The starting design is a 63-residue helical minibinder set against peptide methionine sulfoxide reductase MsrA from Bacillus subtilis, an enzyme that repairs oxidized methionine. All structures and binding effects described here are computed estimates, and none has been tested by experiment.

Target sequence: MSEKKEIATFAGGCFWCMVKPFDEQPGIEKVVSGYTGGHTENPTYEEVCSETTGHREAVQITFHPDVFPYEKLLELFWQQIDPTDAGGQFADRGSSYRAAIFYHNDKQKELAEASKQRLAESGIFKDPIVTDILKAEPFYEAEGYHQHFYKKNPAHYQRYRTGSGRAGFISEHWGAK

Starting binder sequence: PPDESDDDEMVRAIERMIEEMAPDASGEERQRLFFALMKMEPHAPEEELARFLRRLIRRIRRQ

In silico complex, binder last:
Amino acid sequence: MSEKKEIATFAGGCFWCMVKPFDEQPGIEKVVSGYTGGHTENPTYEEVCSETTGHREAVQITFHPDVFPYEKLLELFWQQIDPTDAGGQFADRGSSYRAAIFYHNDKQKELAEASKQRLAESGIFKDPIVTDILKAEPFYEAEGYHQHFYKKNPAHYQRYRTGSGRAGFISEHWGAK
Amino acid sequence: PPDESDDDEMVRAIERMIEEMAPDASGEERQRLFFALMKMEPHAPEEELARFLRRLIRRIRRQ
Repeated sequence: MSEKKEIATFAGGCFWCMVKPFDEQPGIEKVVSGYTGGHTENPTYEEVCSETTGHREAVQITFHPDVFPYEKLLELFWQQIDPTDAGGQFADRGSSYRAAIFYHNDKQKELAEASKQRLAESGIFKDPIVTDILKAEPFYEAEGYHQHFYKKNPAHYQRYRTGSGRAGFISEHWGAK
Repeated sequence: PPDESDDDEMVRAIERMIEEMAPDASGEERQRLFFALMKMEPHAPEEELARFLRRLIRRIRRQ
């Protein structure tokens, strides 16, 4: 059994939608919804949404890189977001919904930067790739009702994901799923 | 978990609250307010939703 663990942190807009792509896969130990990148401690959803804290909605993933490499996390991440959107993600507007990769070490930084460059060179997107690559900061777990929301209230989750435009965007650029 | 009719009632309540408190909101402002309220804790009291909505309106209009 691999004892090596790493942490990855991604902001991709609504963290309800950012859990399911990573959850329950071999090598993924835990996926947690939370807030990071800001200047306050223990923020609430309301505080973060009001854009007074500097925090972004994010997910933090505990993973075993021998089983599920960081590069594969990056591939999934890029497929979930509009990487050309500097003002939010889909219908979720504002600084708390801006996409970012928060790296925890130099290797993650190098891999994230390389993946961003490859995406820019791929021609999939016509506009510049503007996703931030930032040093990881303290991560604050979100309120309990936010955790694994896609399982707790699947009808509400699907209404949100579809209504916000995320589902359609992913289907258009990467295919259904 | 709530069924679709319960969810529809919540959506309509949010839409009514936005119309009452921000009748002059642009399409973009309305959408932003709507999705922010969609993520509030289930069964949050109306007073709590209204307070949050008022705060968001002030924030958005300061930008």

The binder's second helix lies at the center of the interface. Its K39 reaches into a largely aromatic target pocket, while F35 and M38 rest against target Y160. The first helix faces target H156 and R159, the loop after the second helix passes target Y145, and the third helix covers the target stretch from Y45 to E51. Each mutant is made from the best design so far, called the template, and compared with it.

The first mutant carries K39R. The binder's lysine lies among target C14, W16, Y45, H146 and Y160, with a salt bridge to E57 and a backbone hydrogen bond to Y145. Predicted binding is much weaker. Arginine keeps the salt bridge and adds a hydrogen bond to target Y97, but leaves H146, and binder R32 loses its salt bridge to target E51. Positive charge alone is apparently not enough: the broad guanidinium group probably fits this pocket less well than lysine's compact amine.

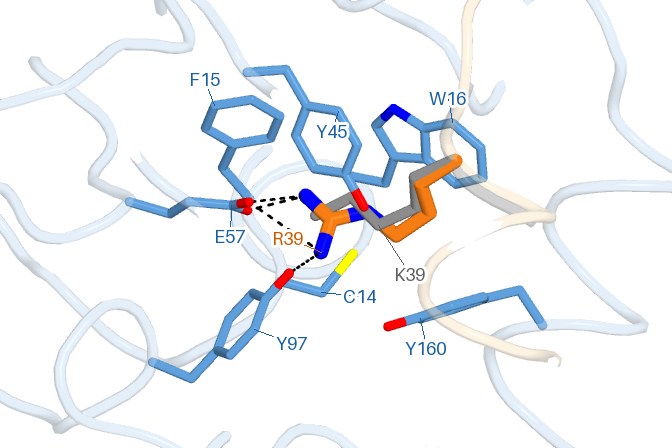
K39R among target C14, W16, Y45, E57, Y97 and Y160, with the old side chain gray, the new one orange and target residues blue. These views use one predicted model apiece and draw its polar contacts as dashes; the discussion ignores those that don't recur across predictions.

D7F and E41I come together next. Binder D7 hydrogen-bonds to target H156 and pairs with R159, while binder E41 meets target Y145 through packing and a backbone hydrogen bond. This mutant comes out far behind in the prediction. It has no reliable placement on the target, so new contacts cannot be read. Losing the aspartate's polar interactions is a plausible cause, but the two changes cannot be separated.

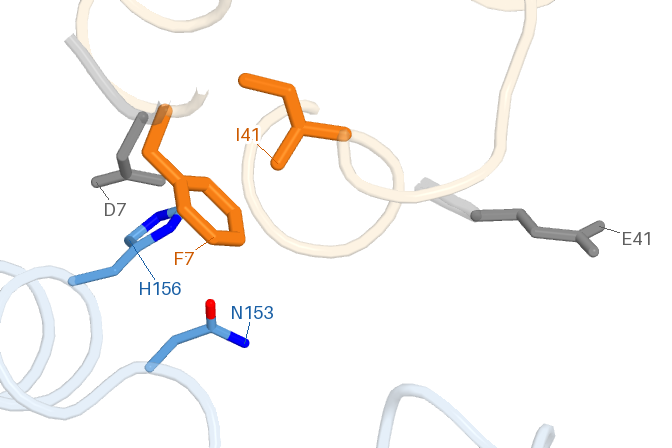
D7F and E41I with target N153 and H156, the old binder overlaid on the new pose.

P42F replaces the binder's loop proline, which rests on target Y145. The predicted effect is negative. Phenylalanine finds no lasting partner, and the backbone hydrogen bonds from binder K39 and E41 to target Y145 give way to one from binder M40. Proline likely holds the loop in a shape that presents its backbone to the tyrosine.

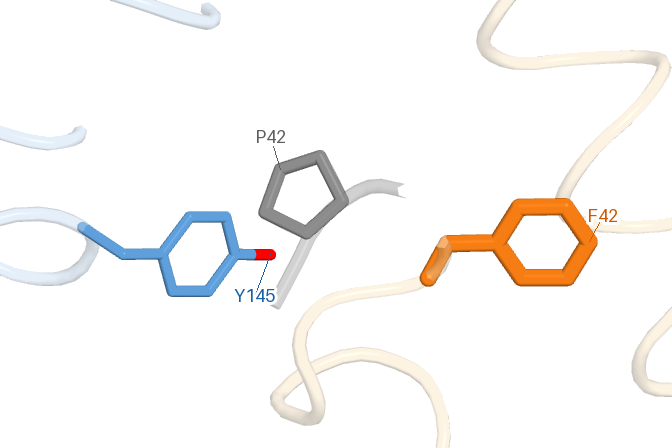
P42F beside target Y145.

One position earlier, E41P alters the binder glutamate that touches target Y145 and bonds to it through the backbone. Predicted binding is essentially unchanged, and the template stays. Proline still lies against the tyrosine, although the hydrogen bond is gone. Neither that bond nor the acid seems essential, perhaps because a stiffer loop compensates.

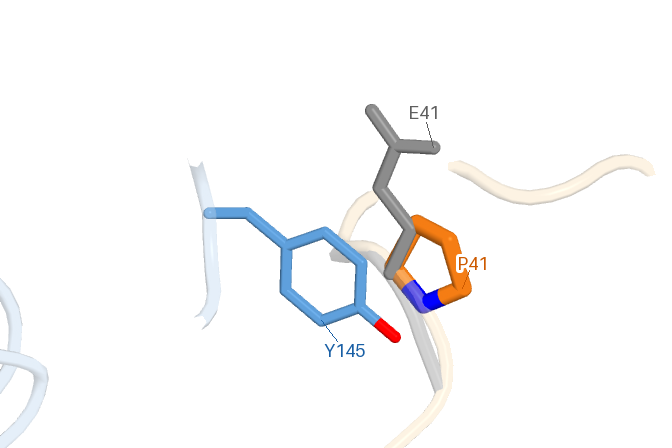
E41P beside target Y145.

In the binder's third helix, R59L replaces an arginine that contacts target S50 and hydrogen-bonds to the backbone of S50 and E51. The mutant comes out about level in the prediction and is not kept. Leucine lies against the same residues, while binder L56 parts from target C49. Nonpolar contact may roughly make up for the lost hydrogen bonds.

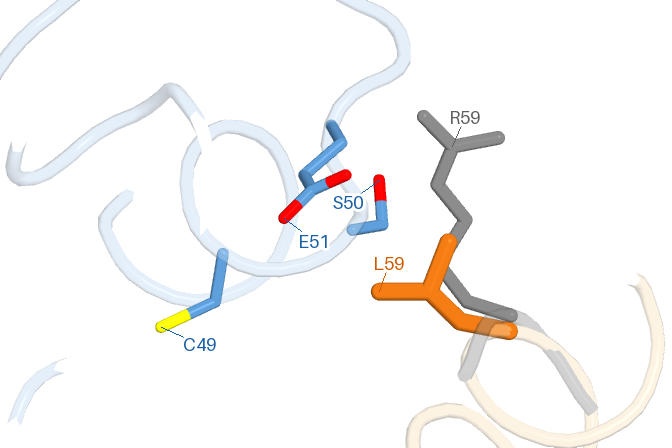
R59L with target C49, S50 and E51.

Another mutant combines D7Q with F52Y. Binder D7 engages target H156 and R159, and binder F52 sits on target Y45, E46 and C49. The result is a far poorer predicted binder, with no dependable bound arrangement. Glutamine gives up the charge pairing and the added hydroxyl may crowd the phenylalanine's site, so either change could be responsible.

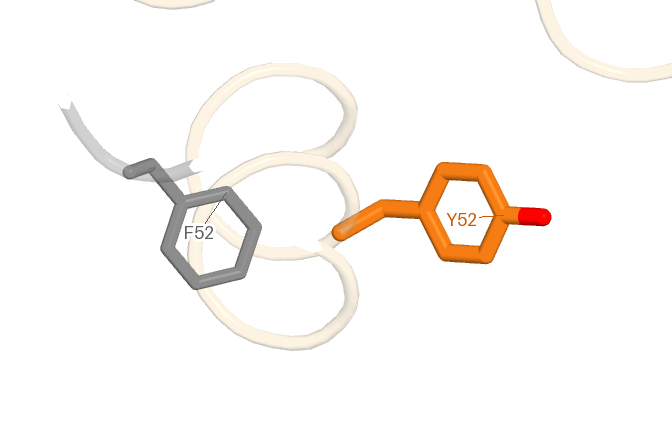
F52Y with the old binder overlaid on the new pose and no target residue near enough to draw.

D3E and A36P are then made together. Binder D3 has no persistent target contact, and the backbone of binder A36 hydrogen-bonds to target Y45. The predicted effect is positive, and this mutant becomes the template. E3 still lacks a stable partner, and P36 keeps the bond to Y45. New hydrogen bonds appear farther along the binder, from R55 and R62 to target S50 and from R59 to the backbone of target C49, while some contacts go, including binder R32's salt bridge to target E51. Proline may adjust the second helix so that the third sits better, though neither change is tested alone.

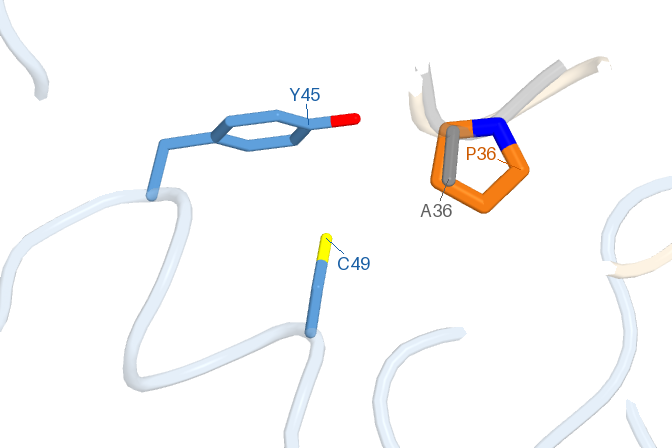
A36P with target Y45 and C49.

On this template, K39L and P42F replace the binder's pocket lysine, paired with target E57, and its proline against target Y145. Predicted binding is far weaker. The model cannot place the binder with confidence. Leucine cannot form the salt bridge, which probably adds to the cost that P42F shows alone.

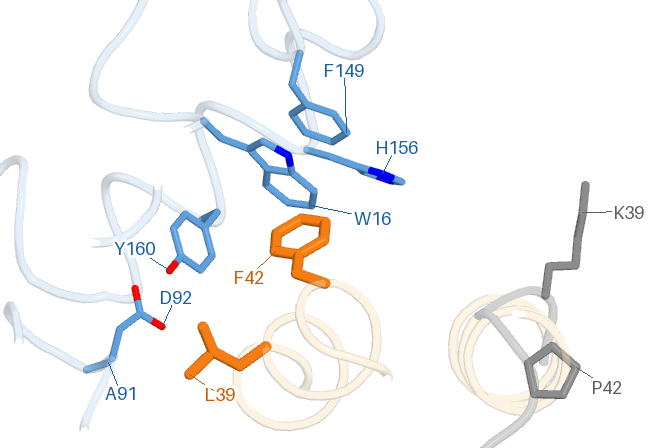
K39L and P42F with target W16, A91, D92, F149, H156 and Y160, the old binder overlaid on the new pose.

M10G is paired with P42M. In the template, binder M10 only grazes target H156, and binder P42 leans on target Y145. The predicted effect is strongly negative, and no trustworthy pose emerges. Glycine could destabilize the first helix and methionine could loosen the loop, but there are no contacts to confirm either idea.

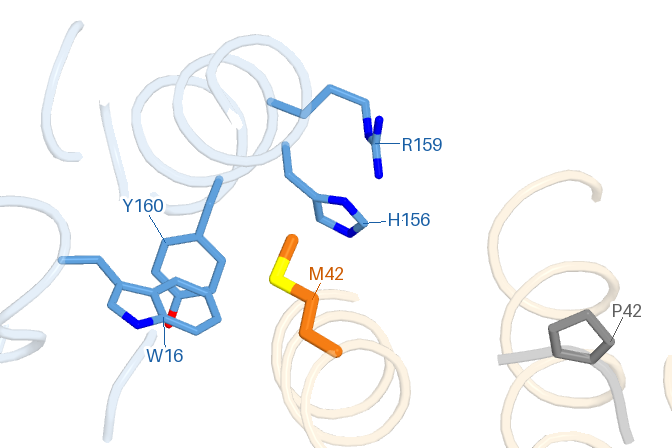
P42M with target W16, H156, R159 and Y160, the old binder overlaid on the new pose.

P42L and R59K change that same proline and the binder arginine that now bonds to the backbone of target C49, touches S50 and pairs with E51. The mutant falls far behind in the prediction, and its position on the target is uncertain. Since position 59 accepts leucine in the starting design, loss of the proline is the likelier cause, although R59 has different contacts in this template and may also matter.

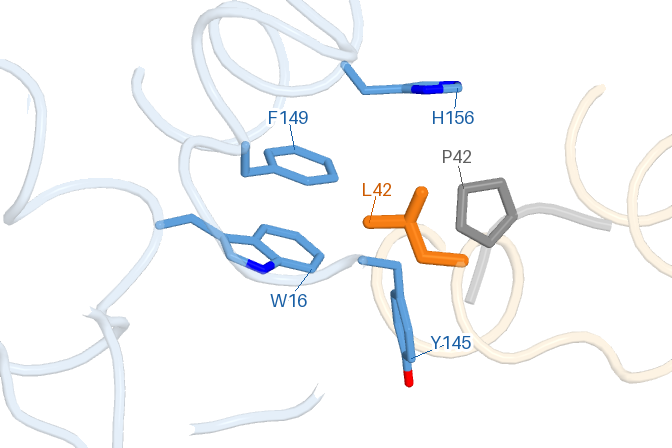
P42L with target W16, Y145, F149 and H156.

D7S shortens the binder aspartate, which in this template hydrogen-bonds to target H156 and touches R159 without a salt bridge. Predicted binding is stronger, and the change is carried forward. Serine hydrogen-bonds to both residues, and its backbone also bonds to R159. Binder E3 now reaches target N153 and A155, while binder R62 lets go of target S50. A small polar side chain seems to let the start of the first helix settle closer.

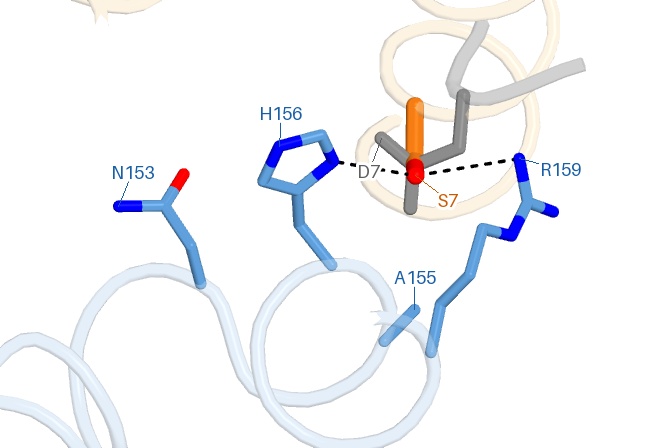
D7S with target N153, A155, H156 and R159.

E4D and M38K follow. Binder E4 touches target A155, while binder M38 lies across target H156, R159 and Y160, with a backbone hydrogen bond to H156. This is a much poorer predicted binder. Lysine keeps the backbone bond but packs only against Y160, D4 merely brushes the target, and binder E3 loses its hold on target N153 and A155. A positive charge beside target R159 is probably a poor substitute for methionine's nonpolar surface, though the shorter acid may contribute.

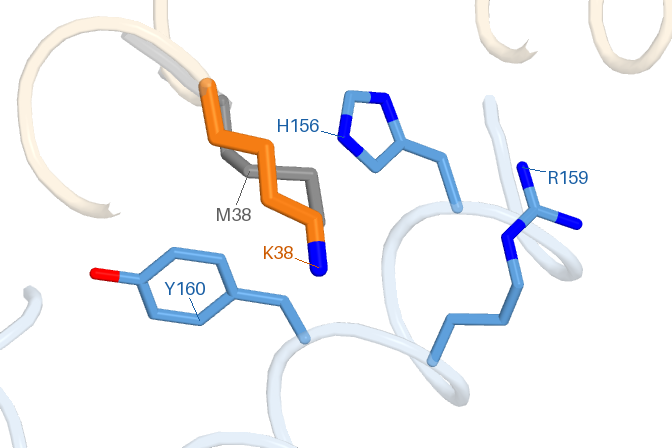
M38K with target H156, R159 and Y160.

M40Y comes with R51K. Binder M40 rests on target Y45 and E46, and binder R51 makes only faint contact with E46. The pair comes out behind in the prediction. Tyrosine gains a hydrogen bond to target E46 but leaves Y45, K51 has no consistent partner, and contacts along the first helix rearrange. The new bond may not repay the lost packing, although the share of R51K is unknown.

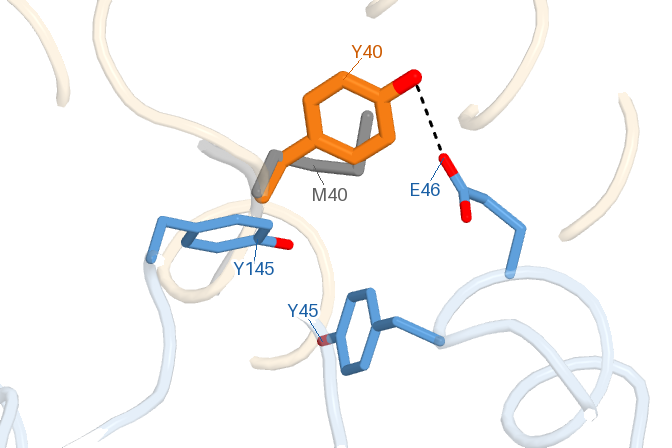
M40Y with target Y45, E46 and Y145.

V11I and A25F change a binder valine lying against target R159 and a binder loop alanine with no regular target contact. The mutant comes out ahead in the prediction, and both changes are kept. I11 only skims target H156 and R159, and F25 gains no lasting contact. Elsewhere, binder E4 forms a salt bridge and a backbone hydrogen bond with target R159, and binder E3 meets target P154. The benefit looks indirect, perhaps a shift of the first helix, and the contacts do not show which change causes it.

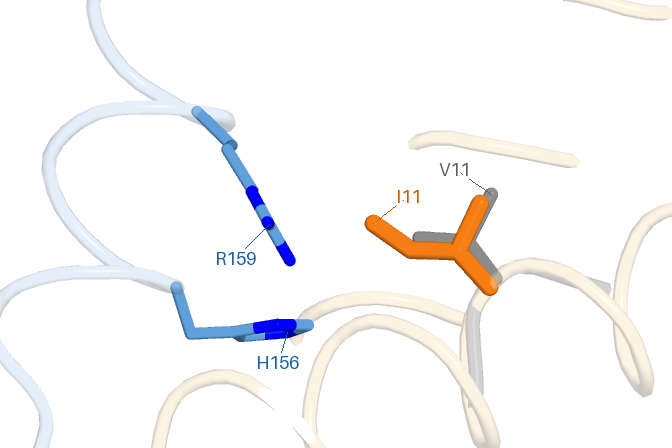
V11I with target H156 and R159.

The best design overall carries D3E, D7S, V11I, A25F and A36P. Its predicted binding is far stronger than that of the starting design, and its interface is modeled with confidence.

Final binder sequence: PPEESDSDEMIRAIERMIEEMAPDFSGEERQRLFFPLMKMEPHAPEEELARFLRRLIRRIRRQ

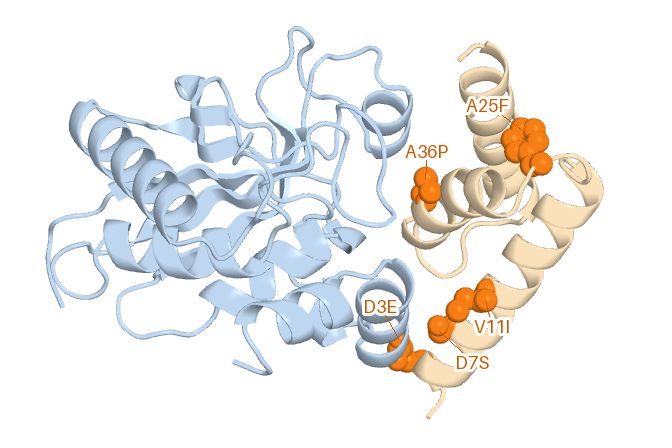
The final complex, with the target pale blue, the binder pale orange and side chains that differ from the start as orange spheres.

The predictions favor a binder with lysine at 39, reaching through the aromatic pocket to target E57. Nonpolar binder side chains surround it: F35 and M38 on target Y160, and M40 and F52 on target Y45 and E46. Support for these is less direct, since F35 is never varied and the others change only in pairs. Proline is favored at binder position 42, against target Y145 and F149, as every mutant that replaces it falls behind. Proline also fits at 36, while positions 41 and 59 show some tolerance.

Along the first helix, the models prefer a small hydrogen-bonding residue at binder position 7 facing target H156 and R159, with binder acids at 4 and 8 pairing with that arginine and binder E3 lying along target N153 to H156. They argue against arginine at binder position 39 and phenylalanine at 42. With the caution due to paired changes, they also disfavor leucine at 39, other large nonpolar residues at 42, a positive charge at 38, larger residues at 7, glycine at 10 and tyrosine at 40 or 52.